Scientist: The target is Group-specific protein: MQTVEDYLSFLHTKGFKLSEEAQGFIMFGQGYTGASDGIVNAAIEATIKHQLQFDGSYFVALLERLKEEEITDKKSAKAFMRKLQA

The starting design is a nanobody: QVQLQESGGGLVQAGGSLRLSCTTSGFTFSDSTLSWFRQAPGEEREFVGAIIVKLGLADYADSVKGRFTISRDNAKNTFYLQMNSLKTEDTAVYYCAKKKDPLGNRYNLSNYYWGQGTQVTVSS

How does it sit, numbering sequentially along each chain?

Colleague: Its CDR2 residues I52, L55, L57 and D59 cover a target patch around F25, F28 and Y32. In CDR3, L103 nestles among the target's helices, while R106 and Y107 reach target loop residues D55 and Q53. All structures here are computed, and changes in binding reflect how a prediction model scores each interface, not measurements.

Scientist: What about changing the binder's D to N at position 59 and L to E at 103?

Colleague: D59 lies against target F25, near the like-charged D55; L103 contacts target Y58, A61, L62, R65 and L84. This candidate scores far below its parent, the best design so far. It has no reliable pose. Burying a charge in a largely hydrophobic pocket is a plausible cause, though neither mutation is isolated.

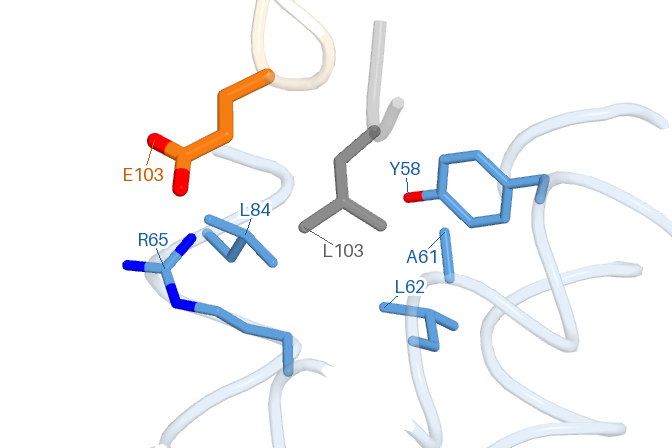
L to E at 103, overlaid on the parent's pose, with the old side chain gray, the new orange, and target Y58, A61, L62, R65 and L84 blue. Throughout, dashed lines are the polar contacts of just the one model drawn; the discussion ignores those that don't recur across predictions.

Scientist: And L to V at 103 alone, in that same pocket?

Colleague: It ranks far lower, and its placement is uncertain. Valine is hydrophobic but shorter, and branches nearer the backbone, so leucine's reach and shape probably matter.

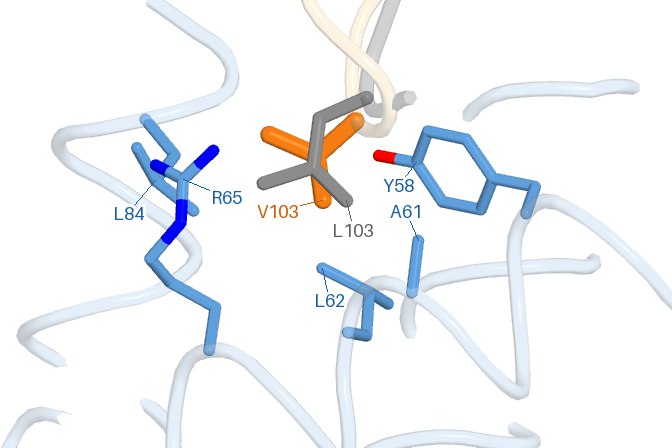
L to V at 103, with target Y58, A61, L62, R65 and L84.

Scientist: How about I to Q at 52 with L to E at 103?

Colleague: I52 rests on target F25, S57 and V60, and L103 occupies the pocket. The pair is predicted to be strongly deleterious. No dependable pose emerges, perhaps because two hydrophobic contact residues turn polar at once.

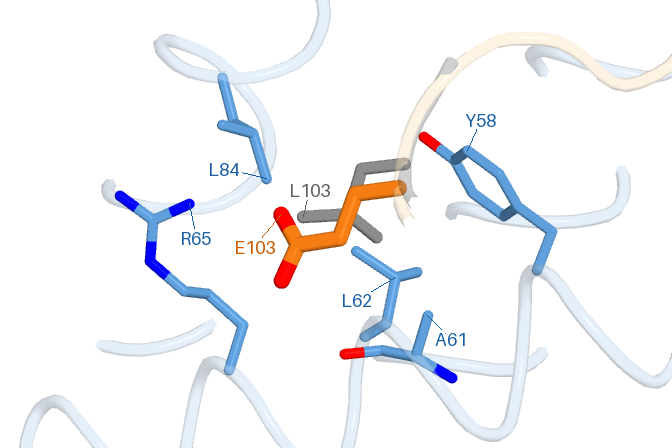
L to E at 103, overlaid on the parent's pose, with target Y58, A61, L62, R65 and L84.

Scientist: What does D to F at 59 do?

Colleague: It replaces the aspartate beside target F25 and D55, and scores below the parent. Phenylalanine contacts target F25 and S57, and binder G104 and N105 gain hydrogen bonds to target Q51 and H50. However, L103 loses its packing against target R65, and R106 against D55. The ring may shift the binder enough to outweigh removing the charge repulsion.

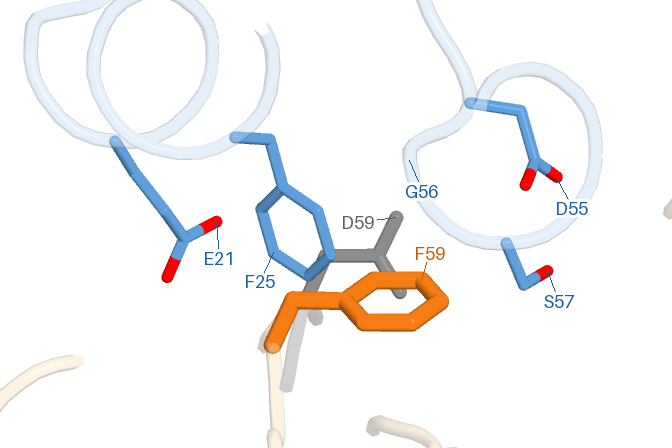
D to F at 59, with target F25, D55 and S57 among its neighbours.

Scientist: And D to Y at 59 with L to H at 103?

Colleague: These again alter the contact with target F25 and the pocket leucine. The candidate ranks far worse and cannot be placed confidently. Histidine's polar ring may suit the pocket poorly, but tyrosine could contribute too.

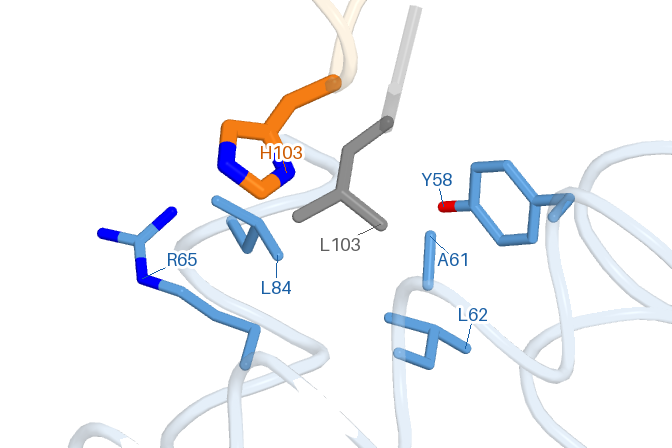
L to H at 103, overlaid on the parent's pose, with target Y58, A61, L62, R65 and L84.

Scientist: What about L to I at 103 with N to G at 105?

Colleague: L103 fills the pocket, while N105 only grazes target H50 and Q51. The candidate is inferior by the score. Isoleucine keeps the same pocket partners and glycine brushes Q51, but binder Y107 loses its hydrogen bond to target Q53. Different branching or a looser loop could be responsible.

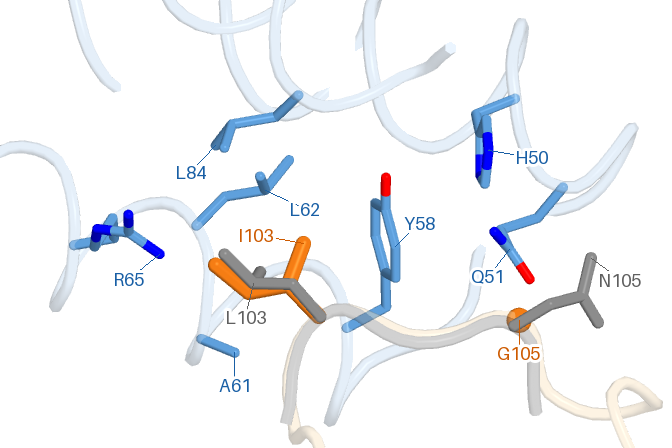
L to I at 103 and N to G at 105, with target H50, Q51, Y58, A61, L62, R65 and L84.

Scientist: And S to D at 110?

Colleague: S110 makes no lasting contact with the target, and the mutation is predicted to be neutral. Aspartate makes none either, which probably explains the tolerance.

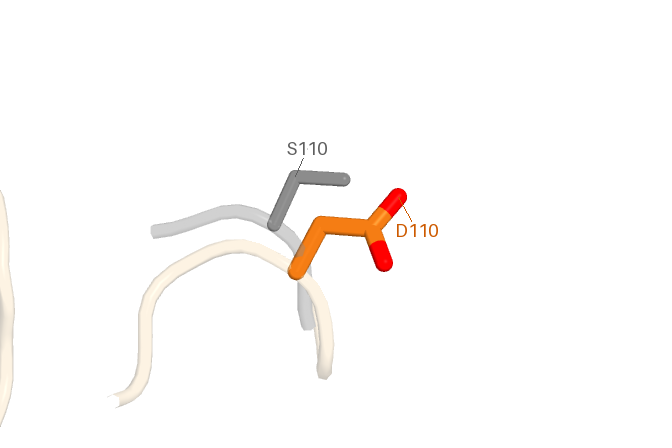
S to D at 110, with no target residue near enough to draw.

Scientist: How do K to Y at 54 and N to S at 105 fare?

Colleague: K54 skims target Y32 and E64, as N105 does H50 and Q51. Together the mutations score far below the parent. Tyrosine packs against Y32 and E64 and hydrogen-bonds to E64, while serine grazes Q51. These contacts don't explain the drop.

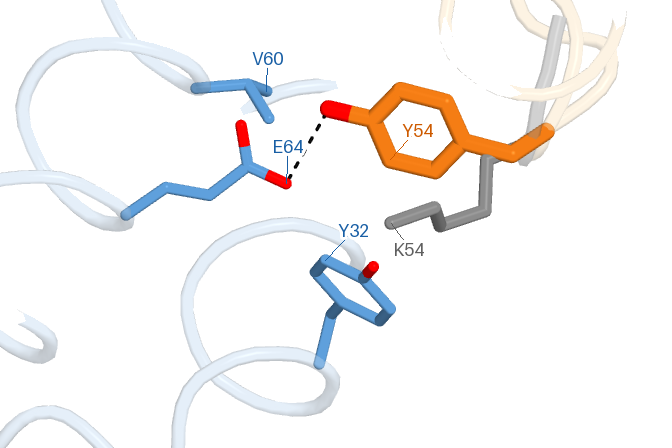
K to Y at 54, with target Y32, V60 and E64.

Scientist: And N to S at 105 by itself, beside target H50 and Q51?

Colleague: It ranks about level with the parent, keeping both light contacts. That implicates tyrosine at 54 in the previous drop, alone or in combination with serine.

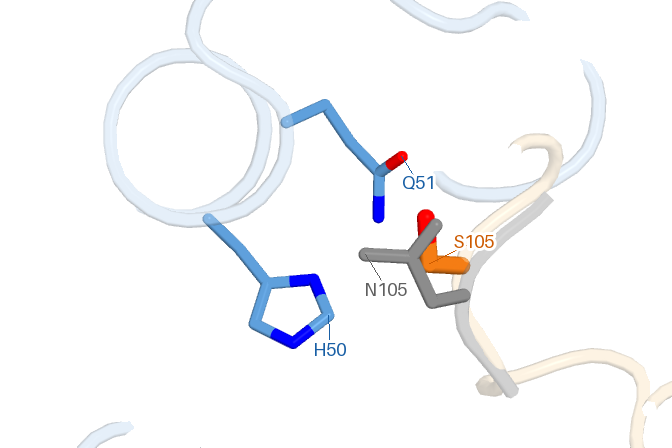
N to S at 105, with target H50 and Q51.

Scientist: What about L to I at 57 with Y to K at 107?

Colleague: L57 lies against target F25 and F28, and Y107 hydrogen-bonds to target Q53. The candidate ranks far lower, without a trustworthy pose. Contacts in both loops may be disturbed, and their effects can't be separated.

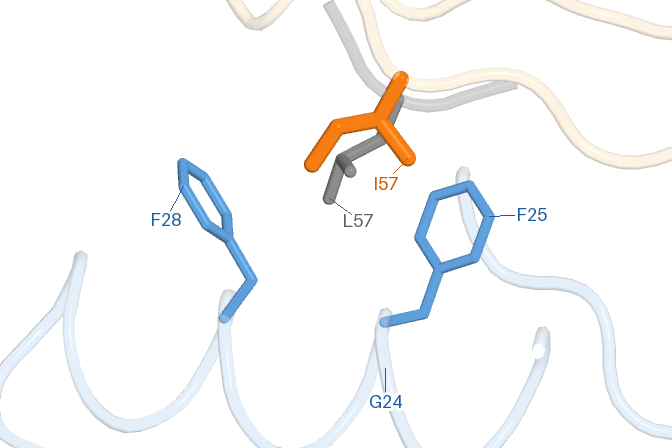
L to I at 57, with target G24, F25 and F28.

Scientist: And P to F at 102?

Colleague: P102 lightly touches target Y58 and A61. Replacing it is predicted to be strongly deleterious, and the pose becomes uncertain. Proline may shape the loop that presents L103, or phenylalanine may simply be too large.

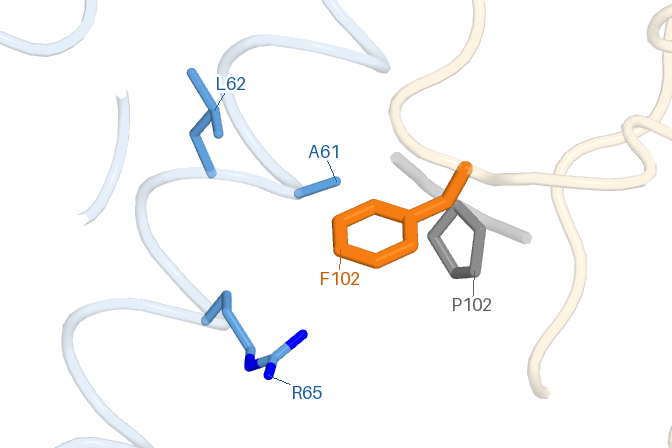
P to F at 102, with target A61, L62 and R65.

Scientist: How about N to V at 105 with R to K at 106?

Colleague: N105 brushes target H50 and Q51, while R106 packs against target D55 and forms a salt bridge with it. The pair ranks worse. Valine keeps the light contacts and lysine still touches D55, but the bridge is gone. New backbone hydrogen bonds from G104 and K106 to target Q51 apparently don't compensate, though valine may share the cost.

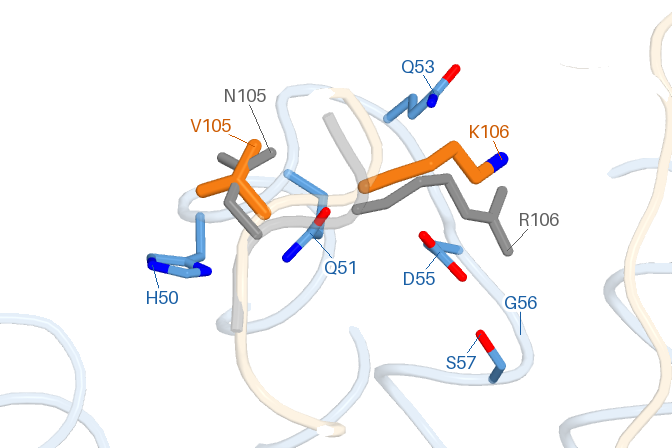
N to V at 105 and R to K at 106, with target residues including H50, Q51, Q53 and D55.

Scientist: What does L to P at 55 do?

Colleague: In the parent, still the starting design, L55 leans on target Y32. The candidate scores above it and becomes the new parent. Proline sits against target F28 instead; its rigid ring may steady CDR2 while offering that aromatic a compact nonpolar surface.

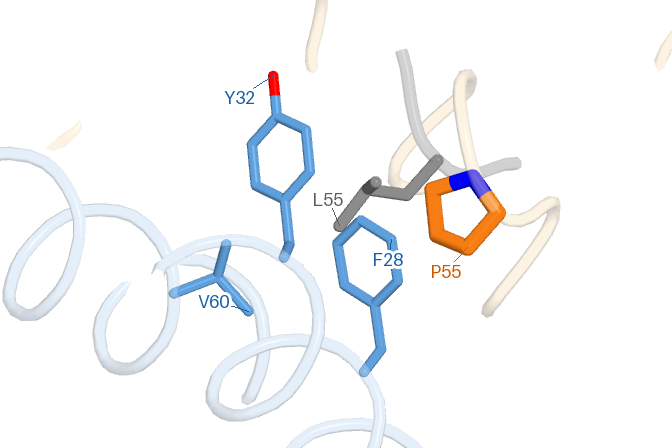
L to P at 55, with target F28, Y32 and V60.

Scientist: And A to K at 58?

Colleague: A58 only just reaches target E21 and F25. The candidate is far inferior by the score. Lysine makes the same faint contacts, with no salt bridge to E21, and binder D59 is no longer close to target D55. The contacts leave this loss unexplained.

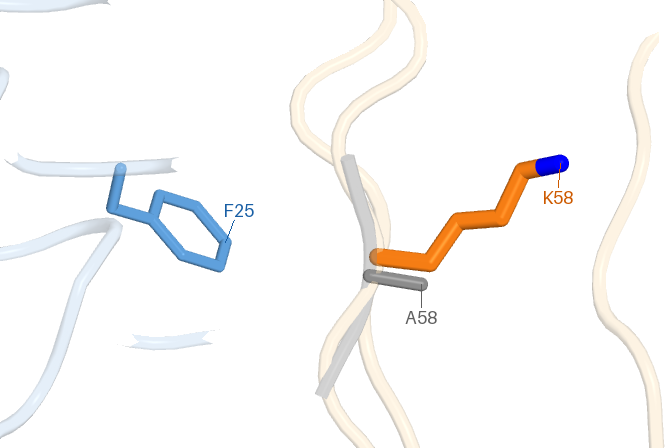
A to K at 58, with target F25.

Scientist: What about K to R at 54 with G to Q at 104?

Colleague: In this parent K54 packs against target Y32, and G104 has no consistent partner. The pair ranks higher, so both mutations carry forward. Arginine keeps the packing and adds a hydrogen bond to Y32, glutamine brushes target Y58, and binder P102 settles onto target A61. Either mutation could supply the gain.

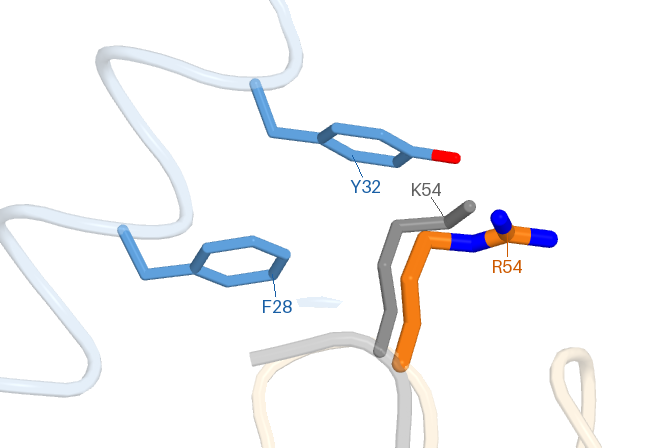
K to R at 54, with target F28 and Y32.

Scientist: And P to L at 55 with L to V at 103?

Colleague: P55 rests on target F28, and L103 holds its pocket. This scores far below the parent. Leucine at 55 touches target F28 and Y32, but valine misses Y58, and binder R54 stops packing against Y32. Salt bridges appear from R54 to target E64 and D101 to target R65, plus a hydrogen bond from N105 to target H50. Poorer pocket filling would fit the earlier valine result, though removing proline may also matter.

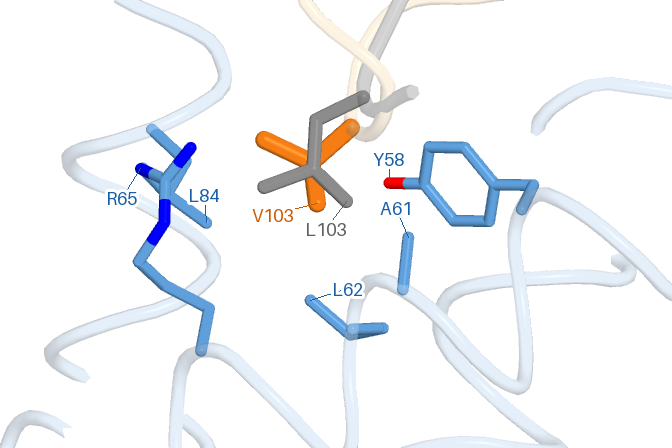
L to V at 103, with target Y58, A61, L62, R65 and L84.

Scientist: How about R to W at 54?

Colleague: R54 packs against target Y32 and hydrogen-bonds to it. The mutation is predicted to be beneficial and is kept. Tryptophan spans target F28 and Y32, binder I52 trades target V60 for F28, and K99 gains a salt bridge to target D55. Aromaticity alone seems insufficient, given the tyrosine candidate. Reaching F28 may be the difference, although tyrosine sits in a different parent.

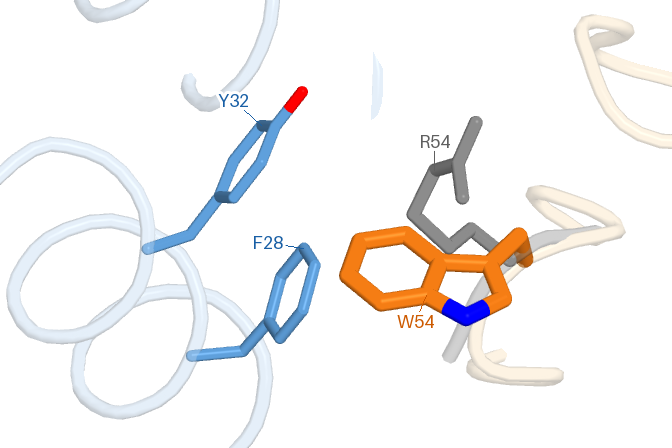
R to W at 54, with target F28 and Y32.

Scientist: Which design ranks best overall?

Colleague: The one carrying W54, P55 and Q104, which scores far above the start and has a confidently predicted interface: QVQLQESGGGLVQAGGSLRLSCTTSGFTFSDSTLSWFRQAPGEEREFVGAIIVWPGLADYADSVKGRFTISRDNAKNTFYLQMNSLKTEDTAVYYCAKKKDPLQNRYNLSNYYWGQGTQVTVSS

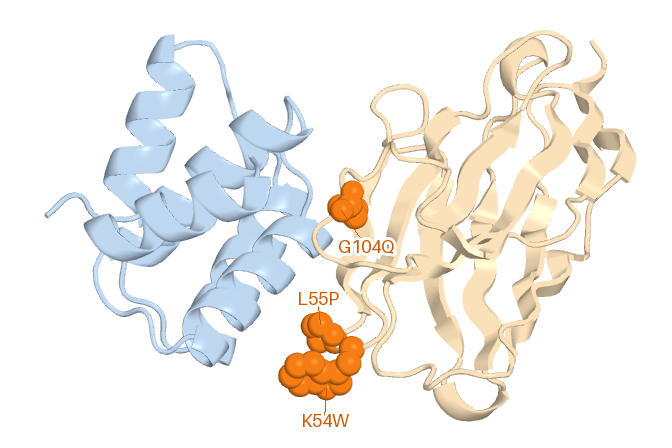
The final complex, with the target pale blue, the binder pale orange and side chains differing from the start as orange spheres.

Scientist: So what does this target want from a binder?

Colleague: The predictions favor leucine at 103, preceded by proline, in the pocket of target Y58, A61, L62, R65 and L84. They favor a nonpolar CDR2 face of I52, W54, P55 and L57 over target F25, F28 and Y32. Around the target's loop they favor polar partners: K99 and R106 for D55, Y107 for Q53, and D59 for the backbone of G56, despite the nearby like charge. Serine at 105 and aspartate at 110 are tolerated.

They disfavor valine at 103, phenylalanine at 59 or 102, and lysine at 58. Paired mutations also suggest avoiding polar residues at 103, tyrosine at 54 and loss of the R106 salt bridge.